# A Nanobody on a BrnT Family Toxin: Reading the Interface Edit by Edit

## The covered surface

The surface covered here belongs to a bacterial BrnT family toxin, and it is a greasy patch with charged residues around its rim. BrnT proteins are the toxin half of a bacterial toxin–antitoxin pair. The binder is a nanobody, a single antibody domain that reaches its target with three loops, CDR1, CDR2 and CDR3. Both the structures and the binding outcomes below come from computation; nobody has measured them.

Target, BrnT family toxin: MNFDWDESKNSINRDKHGVSFEDAQEAFFDPHRLIRADTLHSNTEPRFFCYGMVADRVLTVRFNLHDGSIRIFGAAWWWKGAWEYENR

Starting nanobody: EVQLVESGGGLVQPGGSLRLSCAASGRTDSIFAMGWFRQAPGKGRELVASIIWSGGRTYYPDSVEGRFTISRDNAKRMVYLQMNSLRAEDTAVYYCAAITILGTFRNADYWGQGTQVTVSS

Co-folded model of the target and the binder:
């Protein structure tokens, strides 16, 4: 299982949220991470959130599973993700 | 389905070493990470090592850091736990566990049956 992403989205995410998709991979390696389905946006392909610790903060990573890879398409320091992680 | 079978447990003196093995079979292409848990009598299960299947990144809690080493052999579908400088508090049943990308170690997708490790004089 490998990670991939659209580099233009990575650049936008870094500029907008101060986190790269390279750094967002780290959330998946947190042994205490949580995975949640994004039921509002899974009409065409299933989408998910990963809540995991990155640099001592909980990062929310948006991803789907595509051709055997983890496709990251967003990452942000989302307060609701941090709350779910800490109230797990 | 994935099946996990542990081996290598036994009785050892304090300061001794053991190597645990976990054989994975079935649909192992779905595995994202594997880990070792232990459970002492009357206590909850405790993660003591994990390894990401691709890339081999590891995690250890402070209680075993520097003494335990997890490793993998993807070709043989094996995961190992090398336990050195064993102490009485390491006595427990040790379980191999595996998760898919959508799993968590809190509620791992697959578990072995466990192997007993006893550290005693």
């Amino acid at each position: 299982m490998n990670f991939d992403w659209d580099e233009s989205k990575n650049s936008i995410n870094r500029d907008k949220h101060g986190v790269s998709f390279e750094d967002a991979q780290e959330a998946f390696f947190d042994p205490h991470r949580l995975i949640r389905a994004d039921t509002l946006h899974s009409n065409t392909e299933p989408r998910f959130f990963c809540y995991g610790m990155v640099a001592d903060r909980v990062l929310t990573v948006r991803f789907n599973l595509h051709d055997g890879s983890i496709r990251i398409f967003g990452a942000a320091w989302w307060w609701k993700g941090a709350w779910e992680y800490e109230n797990r | 389905e994935v099946q996990l079978v542990e081996s290598g447990g036994g009785l050892v003196q304090p300061g001794g070493s053991l190597r645990l093995s976990c054989a994975a079979s079935g649909r192992t292409d779905s595995i994202f990470a594997m880990g070792w848990f232990r459970q002492a009598p009357g206590k909850g299960r405790e993660l003591v090592a994990s390894i990401i299947w691709s890339g081999g990144r590891t995690y250890y809690p402070d209680s075993v850091e520097g003494r335990f080493t997890i490793s993998r052999d993807n070709a043989k579908r094996m995961v190992y736990l090398q336990m050195n400088s064993l102490r009485a508090e390491d006595t427990a049943v040790y379980y191999c566990a595996a998760i898919t990308i959508l799993g968590t170690f809190r509620n791992a997708d697959y578990w072995g049956q466990g192997t007993q490790v006893t550290v005693s004089s």

Residues are numbered sequentially along each chain, not by an antibody scheme. On the target, the patch includes Met1, Phe28, Phe29, Ile35, Phe48, Phe63, Leu65 and Ile70. Glu26, Arg33 and Arg88 bring charge, and Pro31 and His32 lie in a loop.

In the starting nanobody, Phe32 in CDR1 rests against target Phe28, Phe29 and Arg33. From CDR2, Ile52 touches Phe29, Arg57 forms a salt bridge with Glu26 and also lies on Phe29, and Tyr59 covers Pro31. In CDR3, Ile101 and Leu102 fill the greasy center, while the backbones of Thr100, Ile101 and Gly103 hydrogen-bond to target Arg33. Arg106 sits against Arg88.

Each variant below is compared with the parent, the best-ranked design so far. A variant that ranks better becomes the new parent; otherwise the parent stays.

## The greasy center and its neighbors

The first variant combines Gly55Arg in CDR2 with Leu102Gly in CDR3. It ranks worse than the parent, which stays. Gly55 has no steady contact with the target, whereas Leu102 nestles among target Phe48, Phe63 and Leu65. The model leaves both new residues without a dependable position, so their contacts are unknown rather than absent. Glycine has no side chain to fill a greasy pocket, which may explain the drop, but the arginine could contribute too.

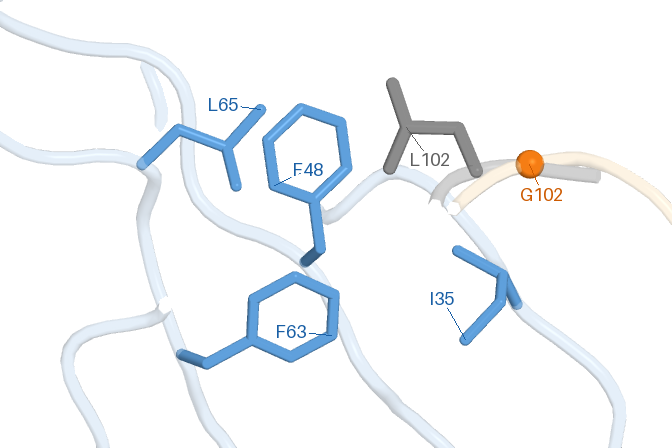
Close-up of Leu102Gly, with the old side chain in gray, the new residue in orange, and target Ile35, Phe48, Phe63 and Leu65 in blue. In every panel, a dashed line is a polar contact in that particular model; the text counts only contacts that most of the models share.

The next variant carries Phe32Leu in CDR1 and Arg57Tyr in CDR2. Predicted affinity is far lower, and neither edit is kept. In the parent, Phe32 lies against target Phe28, Phe29 and Arg33, and Arg57 pairs with Glu26 while covering Phe29. Neither replacement is placed reliably. Tyrosine cannot supply the positive charge that Glu26 attracts, so a lost salt bridge is a likely part of the cost; the share due to leucine cannot be separated.

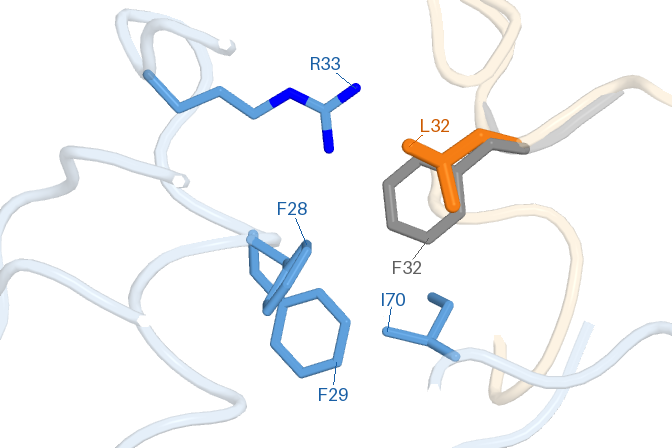
Close-up of Phe32Leu, laid onto the earlier design's pose, with target Phe28, Phe29, Arg33 and Ile70.

Two methionines come next, both in CDR3: Ile101Met and Phe105Met. The pair is predicted to be strongly damaging, and the parent is unchanged. Ile101 touches target Met1, Phe28, Leu65 and Ile70, and its backbone hydrogen-bonds to Arg33. Phe105 only grazes Pro31. Where the methionines settle is unclear. Methionine is greasy too, so perhaps its longer, more flexible shape suits the space around Ile101 less well, though the two edits are not tested apart.

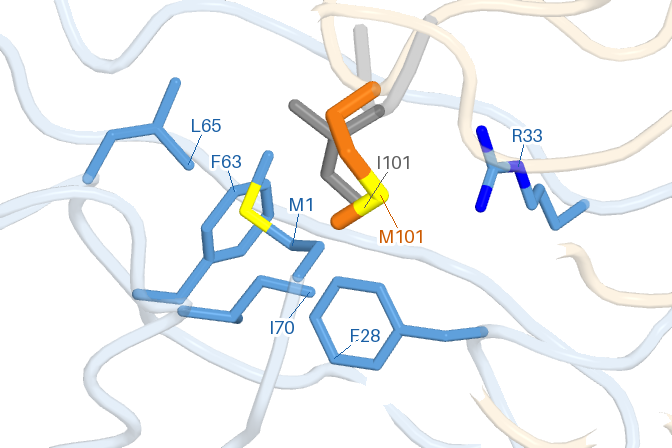
Close-up of Ile101Met, laid onto the earlier design's pose, with target Met1, Phe28, Arg33, Phe63, Leu65 and Ile70.

## The backbone bonds of CDR3

A single edit, Thr100Asn, sits at the start of this stretch. The variant ranks far better than its parent and takes its place, so Asn100 is carried forward. The direct contact at this position is the same before and after: the residue's backbone hydrogen-bonds to target Arg33. Elsewhere, the unedited Thr104 now touches target Ile35. That small gain hardly accounts for so large a predicted improvement, and the contacts offer no fuller explanation.

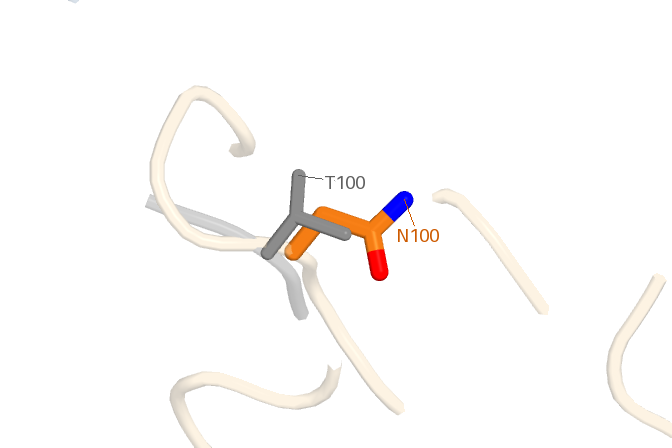
Close-up of Thr100Asn, where no target residue is close enough to be drawn.

Ser50Arg in CDR2 and Gly103Arg in CDR3 are tried together on the new parent. Their combination is predicted to diminish binding greatly, and both are dropped. Ser50 has only a slight contact with Pro31; Arg50 gains a side-chain hydrogen bond to the backbone of Phe29. Position 103 keeps its own backbone bond to Arg33. Even so, the backbone bond from Asn100 to Arg33 disappears, as does the contact between Thr104 and Ile35, while Phe32 exchanges Met1 for Ile70. Arginine at 103 brings positive charge close to target Arg33, a plausible penalty, but either edit may be responsible.

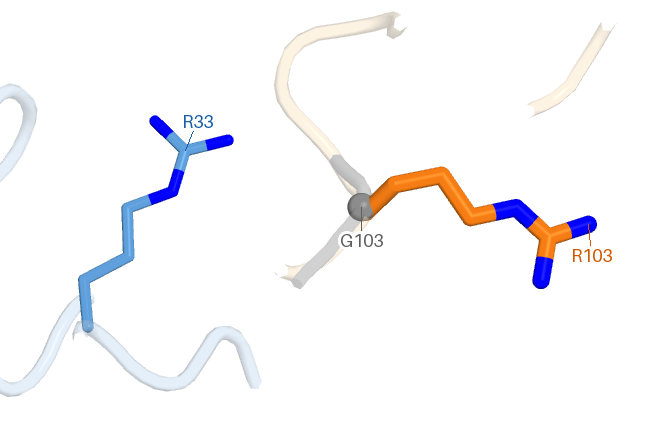
Close-up of Gly103Arg, with target Arg33.

## Phe32 and the Arg57 edge

Phe32Tyr adds one hydroxyl group to the CDR1 aromatic ring. Predicted affinity falls sharply, and the parent keeps Phe32. In that parent, the phenylalanine touches target Met1, Phe29 and Arg33. Tyrosine keeps Met1 and Arg33 and adds hydrogen bonds to Arg33 and to the backbone of Phe28, but it loses Phe29, and the backbone bond from Asn100 to Arg33 goes as well. New hydrogen bonds do not guarantee a gain; a polar group may simply fit this greasy setting poorly.

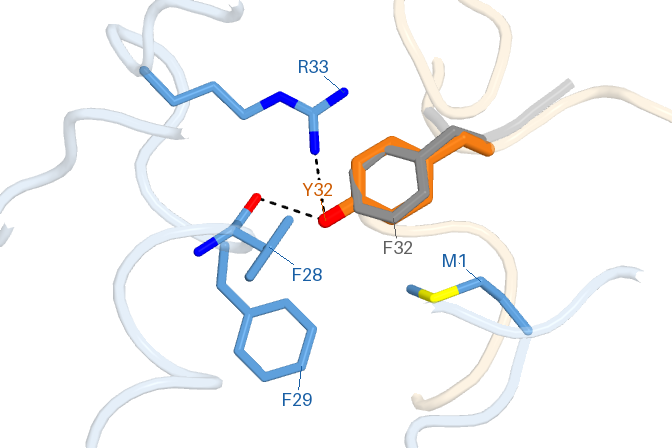
Close-up of Phe32Tyr, with target Met1, Phe28, Phe29 and Arg33.

Arg57Ile tests the CDR2 arginine on its own. The variant ranks far worse, so Arg57 remains in the parent. Arginine forms a salt bridge with target Glu26 and also rests on Phe29. The model does not fix the isoleucine in place, so its new contacts cannot be read. Still, isoleucine carries no charge to answer Glu26, and that is the simplest reading of the loss.

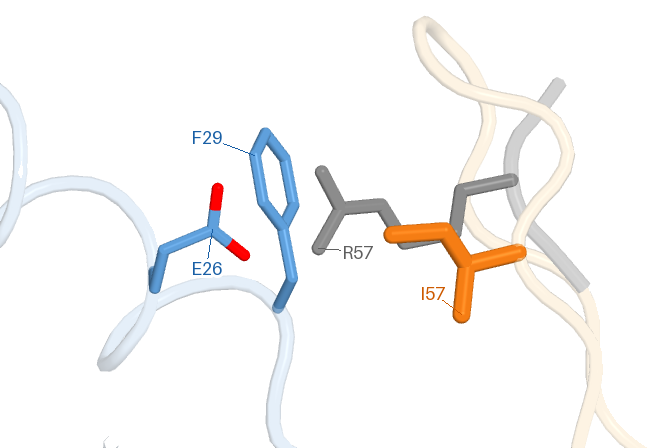
Close-up of Arg57Ile, with target Glu26 and Phe29.

Here Arg57Trp is joined by Tyr59Ser, two positions along the same loop. The double edit is expected to be severely damaging, and the parent stands. Arg57 has its salt bridge with Glu26 and its contact with Phe29, while Tyr59 covers target Pro31. Both replacements have uncertain positions. Tryptophan can offer a broad greasy surface but not a positive charge, which agrees with the Arg57Ile result. Serine is also much smaller than tyrosine, and its separate effect is not known.

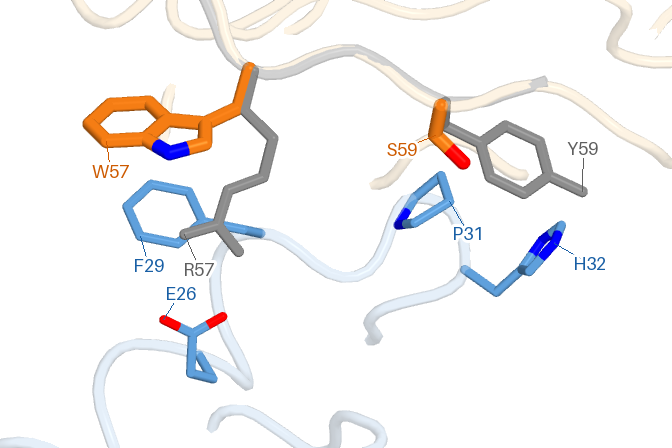
Close-up of Arg57Trp and Tyr59Ser, laid onto the earlier design's pose, with target Glu26, Phe29, Pro31 and His32.

## Leu102 and its flanks

The next pair is Ser54Asp in CDR2 and Leu102Met in CDR3. It ranks far worse, leaving the parent as it is. Ser54 has only a faint contact with target Met1, but Leu102 is buried among Ile35, Phe48, Phe63 and Leu65. The model gives no trustworthy placement for either new side chain. Methionine keeps the greasy character of leucine with a different shape, so a poorer fit is possible; the negative charge added at 54 is an equally open explanation.

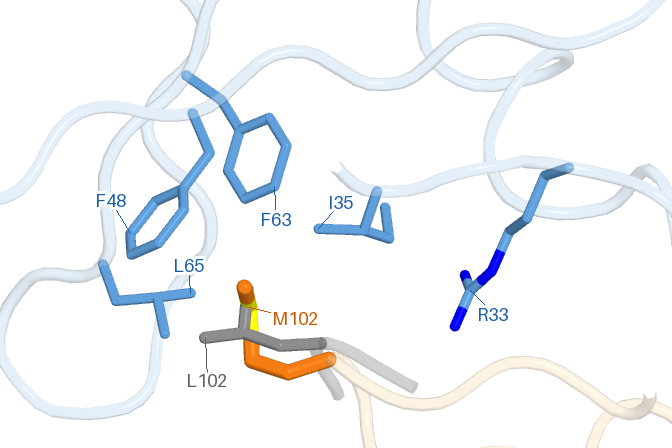
Close-up of Leu102Met, with target Arg33, Ile35, Phe48, Phe63 and Leu65.

Gly55Asn in CDR2 and Thr104Ser in CDR3 are made together. This variant ranks better and becomes the parent, carrying both edits forward. Gly55 has no steady target contact, and Asn55 makes only a light one with Phe29. At 104, threonine touches target Leu34 and Ile35; serine gives up those contacts, and its side chain hydrogen-bonds to the backbone of Arg33. That polar bond may help, but the predicted gain belongs to the pair, not to either edit alone.

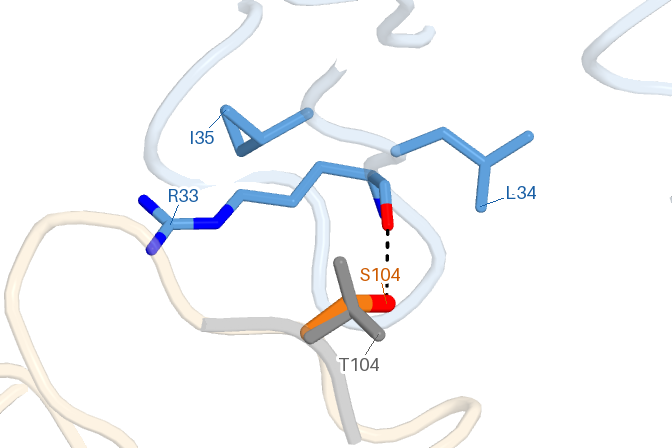
Close-up of Thr104Ser, with target Arg33, Leu34 and Ile35.

## Arg57, Ile101 and Arg106

Arg57Ile returns, now with Arg106Trp in CDR3. Predicted affinity drops steeply, and both arginines stay in the parent. Arg57 again holds Glu26 and Phe29. Arg106 uses its side chain to hydrogen-bond to the backbones of target His32, Tyr85 and Arg88, and it also touches Leu34 and Arg88. Neither replacement is modelled with certainty. Because Arg57Ile is damaging by itself in an earlier parent, this result says little about tryptophan at 106.

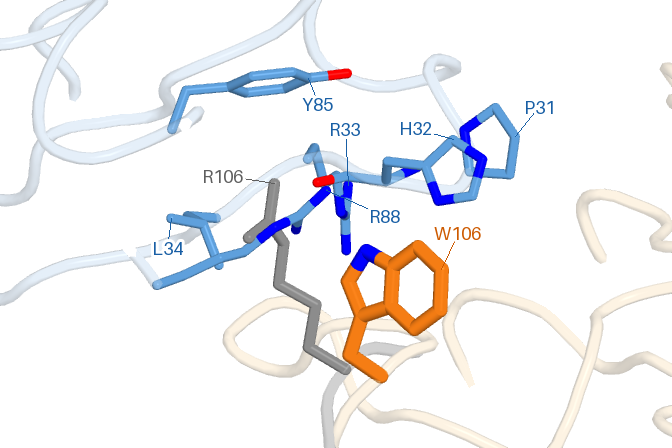
Close-up of Arg106Trp, with target Pro31, His32, Arg33, Leu34, Tyr85 and Arg88.

Ile101Gln is tested alone. It is predicted to be highly damaging, and Ile101 is retained. The isoleucine rests on target Met1, Leu65 and Ile70, with its backbone hydrogen-bonded to Arg33. The position of the glutamine is not resolved. Its polar end is likely to be unwelcome among three greasy residues, which would fit the large predicted loss.

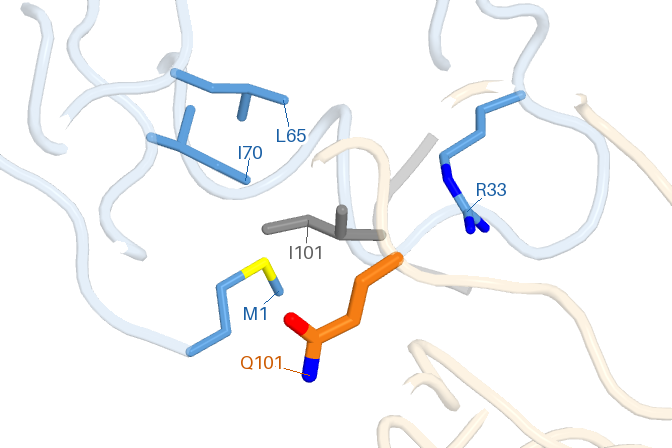
Close-up of Ile101Gln, with target Met1, Arg33, Leu65 and Ile70.

Arg57Lys and Arg106Pro form the next variant. Together they are predicted to weaken binding greatly, and the parent is kept. Lys57 preserves the positive charge, yet in the model it touches Pro31 and no longer reaches Glu26 or Phe29. Pro106 has just a slight contact with Arg88 and loses the side-chain hydrogen bonds that Arg106 makes. Charge alone therefore does not appear to replace Arg57, although the loss at 106 may account for part of the result.

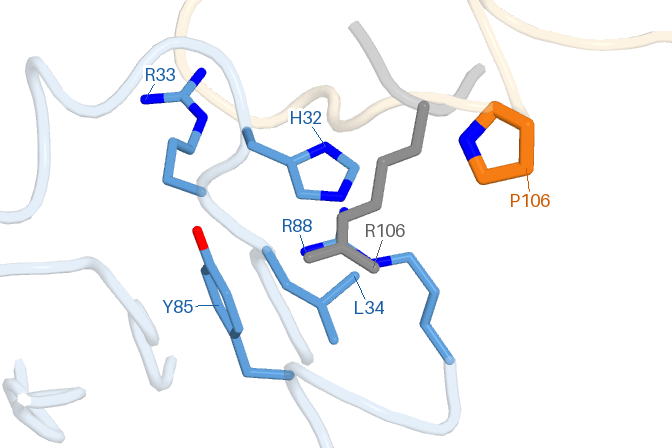
Close-up of Arg106Pro, with target His32, Arg33, Leu34, Tyr85 and Arg88.

## CDR2 against the aromatic patch, and the tip of CDR3

Ile52Arg and Tyr59Phe both alter CDR2. The variant ranks far below the parent and is set aside. Ile52 touches target Phe29; Arg52 keeps that contact, adds Phe3 and hydrogen-bonds to Gln25. Phe59 keeps Pro31 and gains Phe29, but loses both the contact and the hydrogen bond that Tyr59 makes with His32. Meanwhile, Phe32 leaves Met1 and Arg33 for Phe3 and Ile70, and the bond from Ser104 to the backbone of Arg33 vanishes. A bulky charged side chain at 52 may disturb this greasy area, but the two edits cannot be separated.

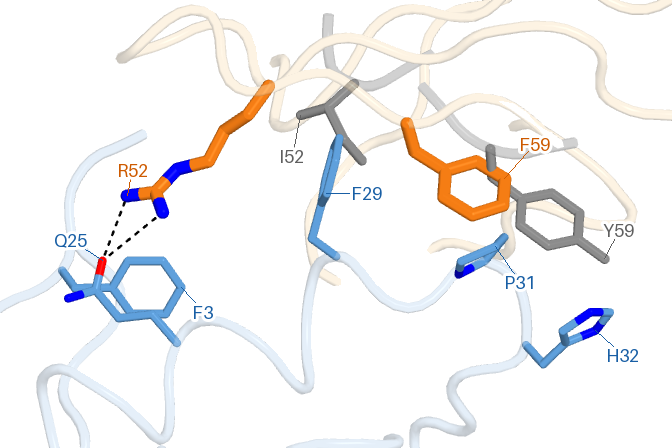
Close-up of Ile52Arg and Tyr59Phe, with target Phe3, Gln25, Phe29, Pro31 and His32.

Ile101Trp puts a large aromatic side chain at the CDR3 tip. Predicted affinity is far lower, and the parent is unchanged. Tryptophan still touches target Met1 and Ile70 and keeps the backbone bond to Arg33, but it loses Leu65. Nearby, Phe32 loses Phe28. The likely problem is size: the side chain is greasy, yet probably too large for this spot.

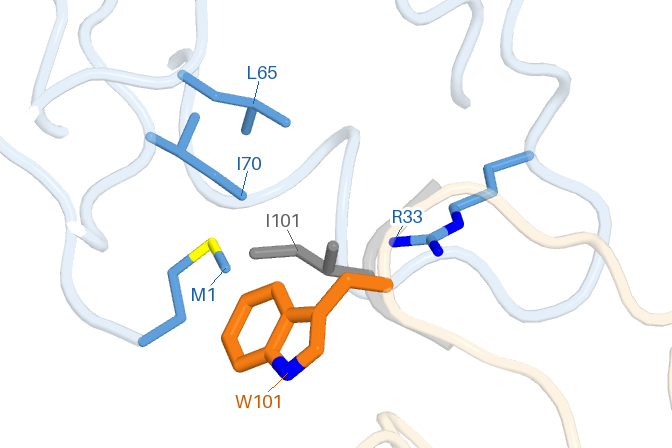
Close-up of Ile101Trp, with target Met1, Arg33, Leu65 and Ile70.

Arg57Glu reverses the charge in CDR2, and Tyr59Trp accompanies it. The pair is predicted to be very damaging, so neither edit is carried on. Arg57 pairs with Glu26 and covers Phe29, while Tyr59 contacts Pro31 and His32 and hydrogen-bonds to the latter. Both new side chains lack a settled position. Glutamate at 57 would place a negative charge near negative Glu26, a probable source of repulsion; the effect of Trp59 remains hidden behind it.

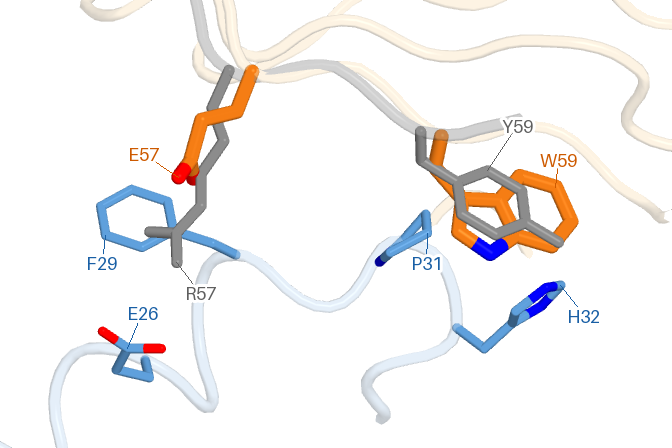
Close-up of Tyr59Trp and Arg57Glu, with target Glu26, Phe29, Pro31 and His32.

Asn55Trp is a single edit in CDR2. It ranks worse than the parent, which keeps asparagine. Asn55 only brushes target Phe29, whereas Trp55 gains contacts with Met1, Phe3 and Phe29. Those gains come with losses: Phe32 no longer touches Met1, and Arg106 loses its hydrogen bond to the backbone of His32. The large side chain may be crowding its neighbors, so added local contact does not bring a higher predicted rank.

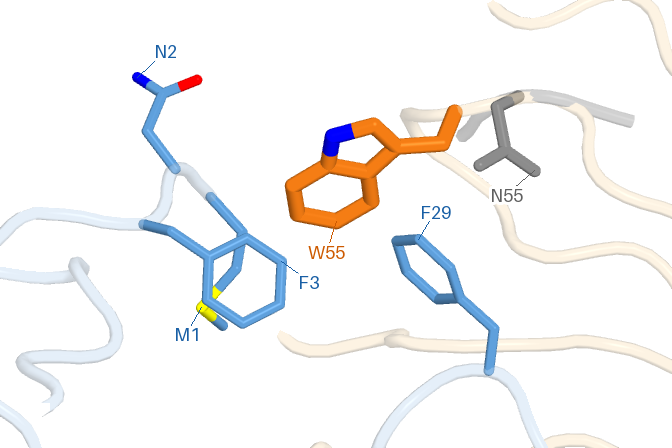
Close-up of Asn55Trp, with target Met1, Asn2, Phe3 and Phe29.

Ile101Val and Ala108Pro are introduced together in CDR3. The combination is predicted to boost binding, and it becomes the parent. Val101 keeps every contact of Ile101: Met1, Leu65, Ile70 and the backbone bond to Arg33. Position 108 has no steady target contact before or after. The contacts thus give no reason for the improvement, and credit cannot be divided between the edits.

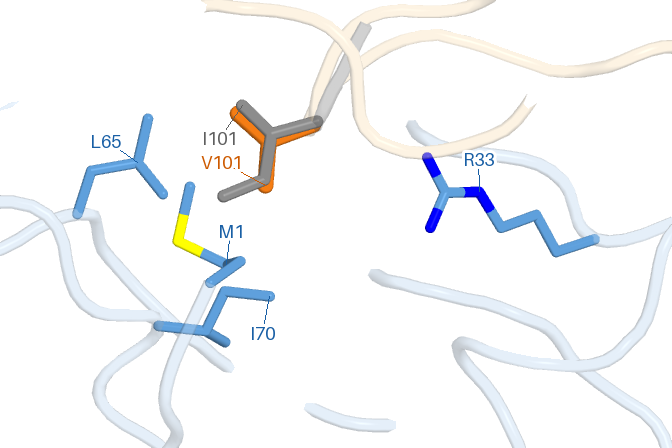
Close-up of Ile101Val, with target Met1, Arg33, Leu65 and Ile70.

## The best-ranked design

That last variant is the best overall. It carries Gly55Asn, Thr100Asn, Ile101Val, Thr104Ser and Ala108Pro, and its predicted affinity is far higher than that of the starting nanobody.

Final nanobody: EVQLVESGGGLVQPGGSLRLSCAASGRTDSIFAMGWFRQAPGKGRELVASIIWSNGRTYYPDSVEGRFTISRDNAKRMVYLQMNSLRAEDTAVYYCAAINVLGSFRNPDYWGQGTQVTVSS

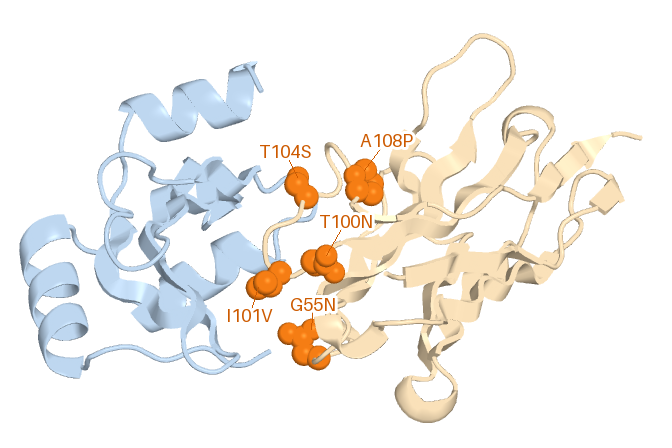
The whole final complex, with the target in pale blue, the binder in pale orange, and the side chains that differ from the start as orange spheres.

## What this target wants from a binder

The predictions favor a greasy center. Position 101 calls for a compact, branched, greasy side chain: isoleucine serves well, and valine is part of a better-ranked pair. Polar glutamine and bulky tryptophan are each strongly unfavorable alone, and methionine falls in a double edit. Leucine at 102 is the safest choice among target Ile35, Phe48, Phe63 and Leu65, though both replacements there come with another edit. At 32, phenylalanine is favored; tyrosine alone is far worse, and leucine fails only in combination.

At the edge, Arg57 is the clearest charged requirement. It pairs with target Glu26 and covers Phe29, and all five replacements tried there rank far worse, one of them on its own. Lysine's result suggests that positive charge may not be enough, with doubt left by its partner edit.

Along CDR3, the backbones of residues 100, 101 and 103 meet target Arg33. Asparagine at 100 is strongly favored for reasons the contacts do not show. Serine at 104 adds a side-chain bond to the backbone of Arg33, but its benefit is tested only with Asn55. Glycine at 103 is worth keeping, since arginine there appears in a much poorer variant, with Ser50Arg as a possible cause. Arg106 makes useful-looking hydrogen bonds despite lying near like-charged Arg88, but its importance is never isolated.

In CDR2, keeping Ile52 and Tyr59 is the cautious choice, because their replacements are tested only in combinations. At 55, asparagine is preferred to tryptophan. The broader advice is to avoid bulk or polar groups in the greasy center, to preserve the charge pairing at Glu26, and to check what neighboring residues lose before trusting a new contact.